Q: A tryptophan sits on a strand at this site, near several tyrosines and lysines. What protein is it part of?

A: A PadR-type transcription regulator from Candidatus Izimaplasma, the target of a 91-residue minibinder. Every structure and outcome here comes from computation, not experiment.

Q: These are the sequences.

Target: MKQFTKQIKKGLLELVILKLLNDEDLYGYSLIQKVKEKSNNSLDIKDGTLYPILYRLEDSNMIESYWEQIDTTRSKPRKYYKITDNGKTGLNDMLDEYLEISKGINLILNSEVNNNDL

Starting binder: SSEIEIIFKKLEDFYKEAAEEGNDNLAGLIAELLKMAKGFVKGDDDLGEDFEFFFFKNKKNMSDEDYKKLKSYFKKLLEYISDLELEEEDQ

Structure prediction before any mutation:
């Protein structure tokens, strides 16, 4: 069953998206491609998953957006997303929390592995 | 499933209001969004950018109130589809 996977993804995809936008400004399709590429195909998300995250981040002022027509071969501009200063602060807080929780989880999981070695 | 039906019902009611008031421009915009939203519910990929461009292109073709109302219905639809996509990826 994938209920566990759904819960993990939902909580962590905001962190992942915000981290990618801290590295560079990206548009929707490029975000989907970066998530897949940098996760070594472990995360493969679609527009329905991506855009609610972008709206929540934008509504909380962690990201902003702008329209740009860089590629003259396209008939319409692209909407780029950019992390804000508030978003950078939020990302650092989220990373600290993630690392602390992950450290605690690993202490428990390592204890179980050590017991199996006995 | 009923939450998607509720959202579509609200969009259809909005379309009918606009048409009955003679606001053919707004009625046409709502009809266009309904068509795009039906594709999105079917799981068509790459529609997210089309929705963003729809709202960008048509922001000045609606009152602020109509724009916010229409965008609000679309955002609600996206949240529900997000929950479905996460469930479907697990299968």
């Amino acid at each position: 069953m994938k209920q566990f996977t759904k819960q993990i993804k939902k909580g962590l995809l905001e962190l992942v998206i915000l981290k990618l936008l801290n590295d560079e400004d990206l548009y929707g399709y490029s975000l989907i491609q970066k998530v897949k590429e940098k996760s070594n195909n472990s995360l493969d998300i679609k527009d329905g998953t991506l855009y609610p995250i972008l709206y929540r981040l934008e509504d909380s002022n962690m990201i902003e957006s702008y329209w740009e027509q860089i590629d003259t071969t396209r008939s319409k501009p692209r909407k780029y997303y950019k992390i804000t200063d508030n978003g950078k602060t939020g990302l650092n807080d989220m990373l600290d929390e993630y690392l602390e929780i992950s450290k605690g989880i690993n202490l428990i999981l390592n204890s179980e592995v050590n017991n199996n070695d006995l | 499933s009923s939450e998607i039906e509720i959202i579509f019902k609200k969009l259809e009611d909005f379309y009918k209001e606009a048409a009955e008031e003679g606001n053919d421009n707004l009625a046409g915009l709502i009809a266009e969004l309904l068509k795009m939203a039906k594709g999105f519910v079917k799981g068509d990929d790459d529609l997210g950018e089309d929705f963003e461009f729809f709202f960008f292109k048509n922001k000045k073709n609606m009152s602020d109130e109509d724009y916010k109302k229409l965008k609000s219905y679309f955002k609600k639809l996206l949240e529900y589809i997000s929950d479905l996509e996460l469930e479907e990826e697990d299968q």

Where do they meet?

A: Mainly along binder helices 3 and 4. Helix 3 meets target Asp47, Tyr51 and that tryptophan, Trp67; helix 4 runs past target Tyr55, Pro52 and a cluster of lysines.

Q: Does the first candidate, I81L with E89S, strengthen, weaken or preserve binding?

A: Preserves it, by this estimate, so the start remains the working design. Binder position 81 loses a marginal contact with target Gly48, while Ser89 gains a hydrogen bond to target Lys9.

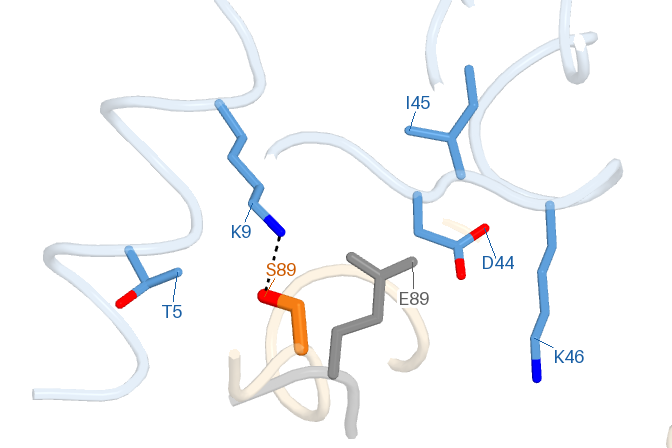
E89S near target Lys9 and Lys46, with the old side chain gray, the new orange and target residues blue. These views use one predicted model apiece and draw its polar contacts as dashes; the text goes by what most predictions agree on, which may be fewer bonds.

Q: True or false: L47A with F74G binds about as well as the working design.

A: True, as predicted. Binder residue 47 bonds to target Asp47 through its backbone, which alanine preserves. Phe74's contact with target Tyr55 disappears, apparently at little cost.

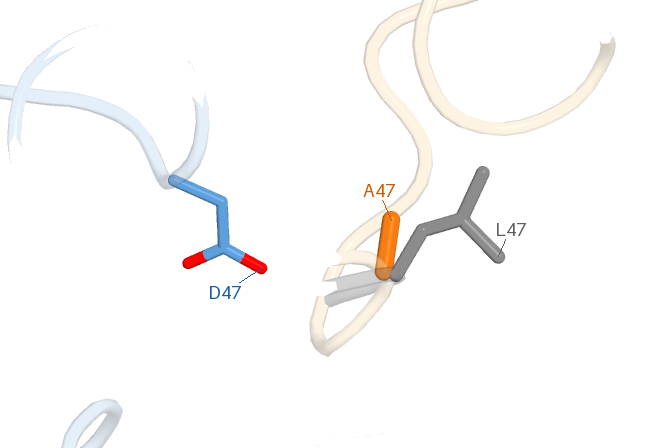
L47A beside target Asp47.

Q: Does G48E with E85Q make a better binder?

A: No, it is predicted to be far poorer, with no reliable pose. Binder Gly48 had a backbone bond to target Asp47, and Glu85 hydrogen-bonded to target Gly48 and Thr49. Crowding an acid against Asp47 or weakening those bonds could be responsible.

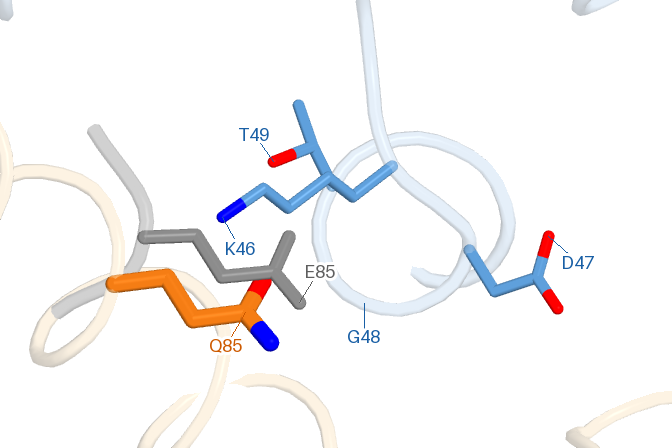
E85Q by target Lys46, Gly48 and Thr49.

Q: What does F53A with D90N do to binding?

A: Weakens it, by this estimate. The binder's Phe53 ring lies against target Trp67, Lys76 and Pro77, whereas alanine only grazes Trp67. That seems the likelier cause, though position 90 also loses target Lys2.

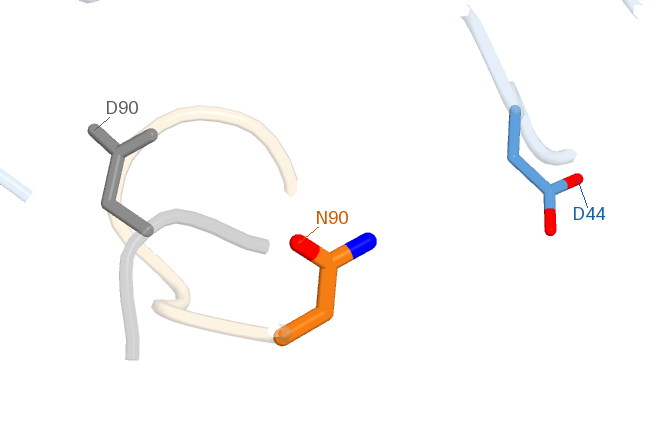
D90N near target Asp44, with the old binder laid onto the new pose.

Q: Claim: F40L with F74T roughly matches the working design.

A: True, in the model. The binder gives up ring contacts with target Asp47 and Tyr55, while its Glu49 gains contacts with target Arg78 and Lys79. Neither ring appears essential.

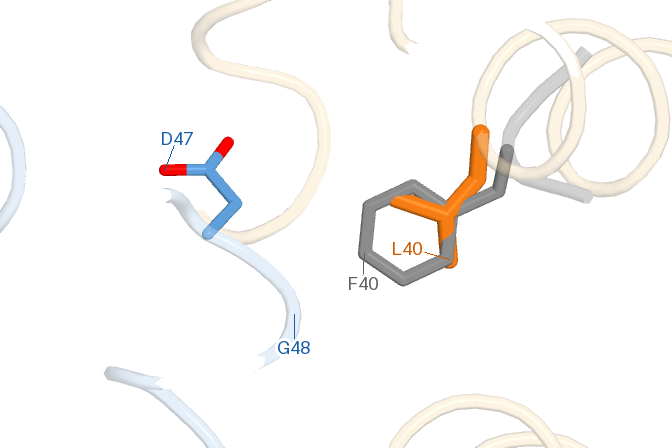
F40L near target Asp47 and Gly48.

Q: Is F56H with L78F an improvement?

A: Yes, it is predicted to bind better and becomes the working design. Binder His56 still rests on target Trp67 and adds a hydrogen bond to it. Phe78 keeps leucine's contacts with target Pro52 and Tyr55 and also reaches Tyr51. Either change could be helping.

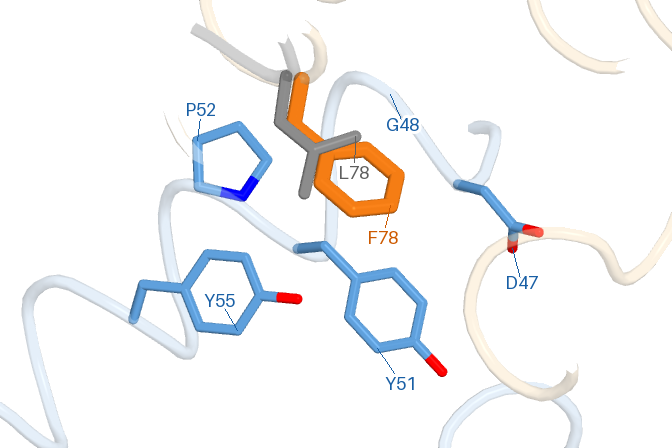
L78F among target Tyr51, Pro52 and Tyr55.

Q: How does the candidate with E20S, F53A, L70A and E89S fare?

A: Its predicted binding weakens. Binder Ala53 retains target Lys76 but loses Trp67 and Pro77, and position 89 loses the salt bridge it now makes with target Lys9. Positions 20 and 70 have no lasting target contact. The missing ring is again a suspect.

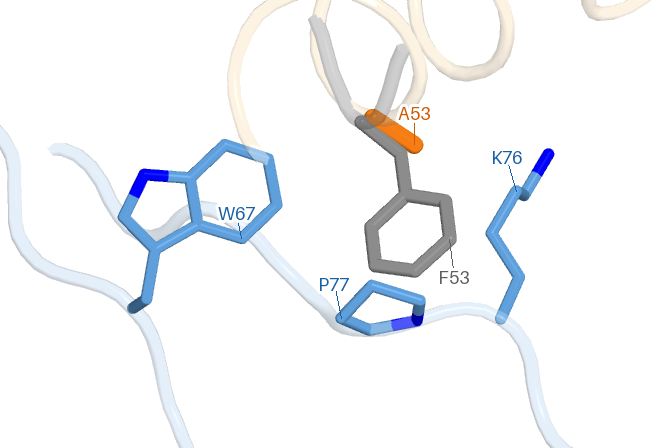
F53A facing target Trp67, Lys76 and Pro77.

Q: True or false: D45F, E52R, S82L and D83Y together leave binding about equal.

A: False; predicted binding is far worse, and no dependable pose emerges. Binder Glu52 paired with target Lys79, and Asp83 with target Lys6 and Lys10. Losing both acids and placing arginine beside a lysine plausibly hurts, as might the added bulk at 45 and 82.

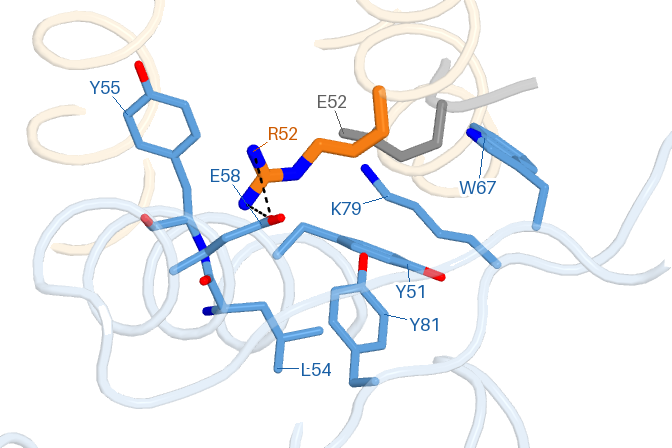
E52R near target Tyr51, Tyr55, Trp67 and Lys79.

Q: Do D46G, E49D, L84V and E89S give a better binder?

A: Yes, by prediction, and all four carry forward. Binder Asp49 gives up glutamate's salt bridge to target Arg78 but nestles against target Gly28, bonding to its backbone as well as Tyr29's. The shorter acid may fit this helix end better. Gly46 loses a backbone bond to target Asp47, Ser89 hydrogen-bonds to target Lys9, and Val84 makes no steady contact. No change can be credited alone.

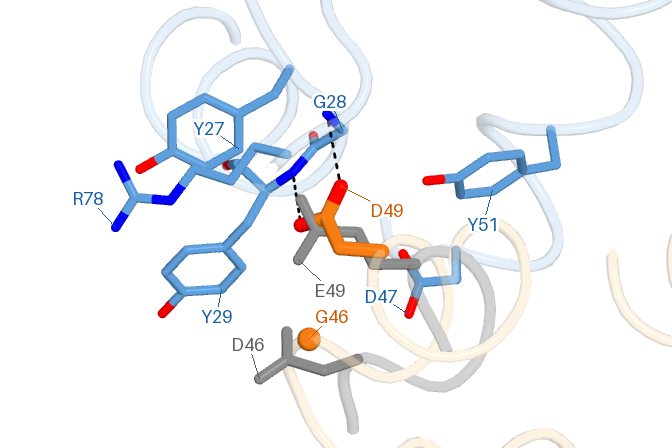
E49D and D46G near target Gly28, Tyr29, Asp47 and Arg78.

Q: What is the estimate for F53A with F78L?

A: Much weaker binding. Binder Ala53 only brushes target Trp67 and Pro77, and Leu78 keeps target Tyr55 but loses Tyr51 and Pro52. Shrinking both rings probably leaves too much of this aromatic surface uncovered.

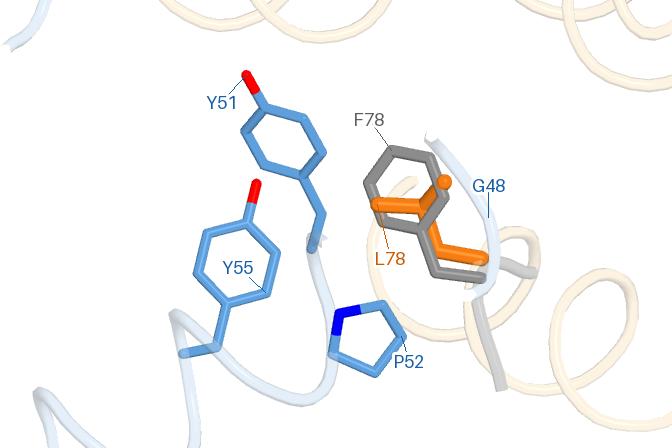
F78L beside target Tyr51, Pro52 and Tyr55.

Q: Claim: K9N with E52V binds about as well as the working design.

A: False; it is predicted to bind worse. Binder Val52 touches target Tyr51, Trp67 and Lys79 but cannot make glutamate's hydrogen bond to Tyr55 or salt bridge to Lys79. Binder position 9 has no steady target contact, so the lost polar bonds are the likelier explanation.

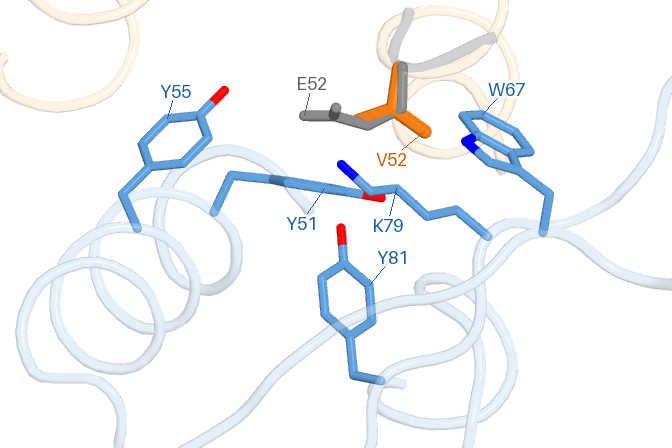
E52V among target Tyr51, Tyr55, Trp67 and Lys79.

Q: Is the candidate with G43N, G46I, D49I and F53Y a better binder?

A: No, the model finds it far poorer and cannot place it confidently. Isoleucine lacks the carboxylate that binder Asp49 offers the backbone of target Gly28 and Tyr29. Replacing two loop glycines may add strain, and the effect of Tyr53's hydroxyl cannot be separated out.

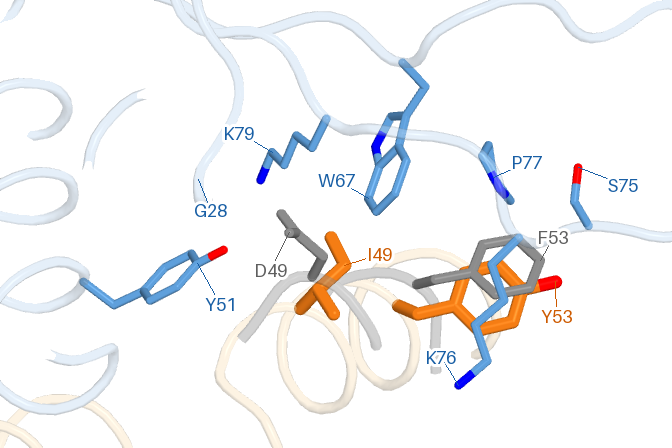
D49I and F53Y near target Gly28, Tyr51, Trp67 and Pro77.

Q: Does G48I with S82F strengthen, weaken or preserve binding?

A: Weakens it greatly, by this estimate, despite added packing. Binder Ile48 presses on target Gly28, Asp47, Leu50 and Tyr51, and Phe82 on target Lys10, Thr49, Pro52 and Ile53. But binder residues 48 and 49 lose their backbone bonds to Tyr51, suggesting that the bulk disturbs a close fit.

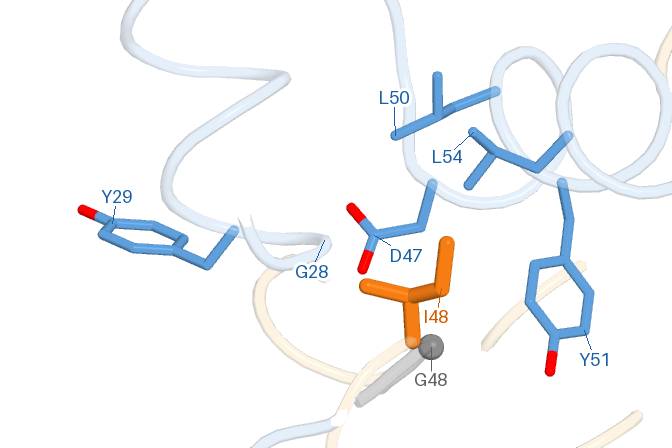
G48I against target Gly28, Asp47, Leu50 and Tyr51.

Q: True or false: E21A with L70A leaves binding about equal.

A: Probably false; predicted binding looks worse, with some doubt. Neither position steadily touches the target. Binder Asp45 slips off target Tyr29, but the contacts offer no clear explanation.

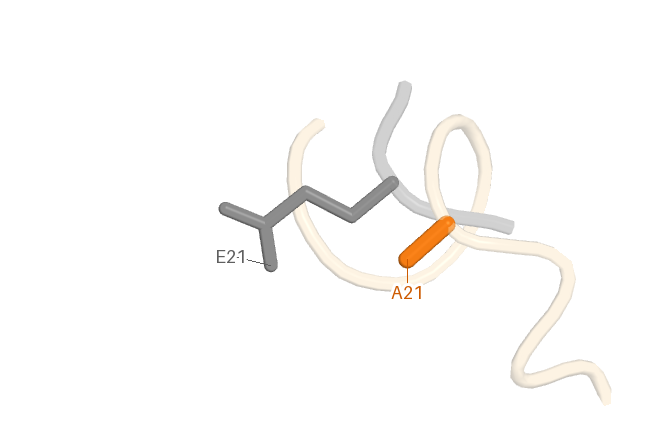
E21A, with no target residue close enough to draw.

Q: Does D44N with G48A improve on the working design?

A: No, it is predicted to be far poorer. Binder Asp44 only grazed target Asp47. Ala48 touches target Asp47 and Tyr51 but loses glycine's backbone bond to Tyr51, while binder Leu47 and Asp49 lose bonds to target Asp47 and Gly28. Even a methyl group may be too much here.

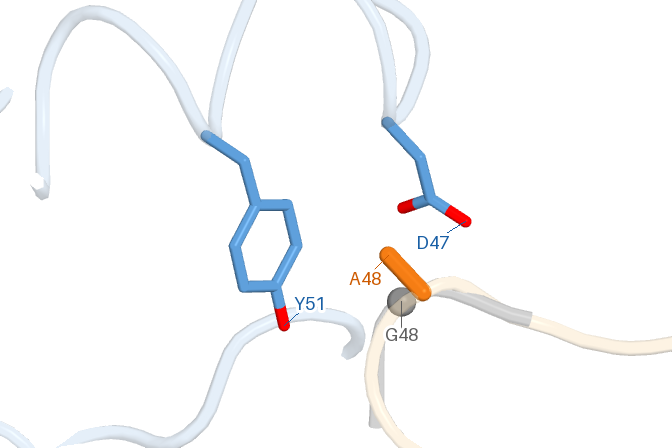
G48A beside target Asp47 and Tyr51.

Q: What do E52R, E79Q, E85Q and L86I do to binding?

A: Weaken it sharply, by this estimate, leaving no trustworthy pose. The binder loses the acids that paired with target Lys79, Lys10 and Arg56, and alters both Glu85's hydrogen bonding and Leu86's fit against the target's lysines. Lost charge complementarity is a plausible cause.

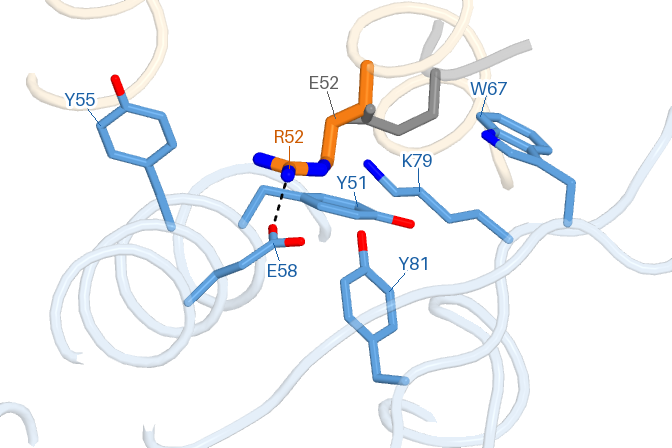
E52R near target Tyr55, Trp67 and Lys79.

Q: Which design is best overall?

A: The one carrying D46G, E49D, F56H, L78F, L84V and E89S. It has a confidently modelled interface and is predicted to bind far better than the start.

Final binder: SSEIEIIFKKLEDFYKEAAEEGNDNLAGLIAELLKMAKGFVKGDDGLGDDFEFFFHKNKKNMSDEDYKKLKSYFKKLFEYISDVELEESDQ

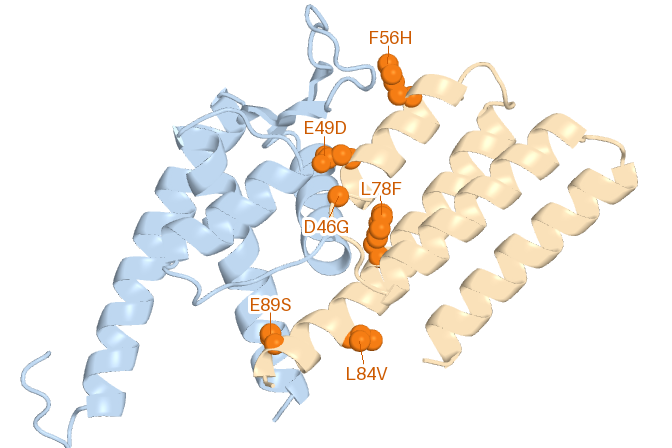
The final complex, target pale blue and binder pale orange, with side chains that differ from the start as orange spheres.

Q: What does this target want from a binder?

A: The predictions favor a close fit at the start of binder helix 3, with Gly48 letting the backbone reach target Asp47 and Tyr51, and Asp49 bonding to target Gly28 and Tyr29. They favor rings on the aromatic surface: binder Phe53 and His56 on target Trp67, and Phe78 on target Tyr51, Pro52 and Tyr55. Binder acids at 52, 79 and 83 complement the target's basic residues, while Glu85 bonds to target Gly48 and Thr49 and Leu86 lies along the lysines.

The rings at binder positions 40 and 74 look dispensable. Although every change was tested alongside others, the predictions argue against any side chain at 48, bulk at 82, shrinking the rings at 53 and 78, and removing or reversing the charge at 52.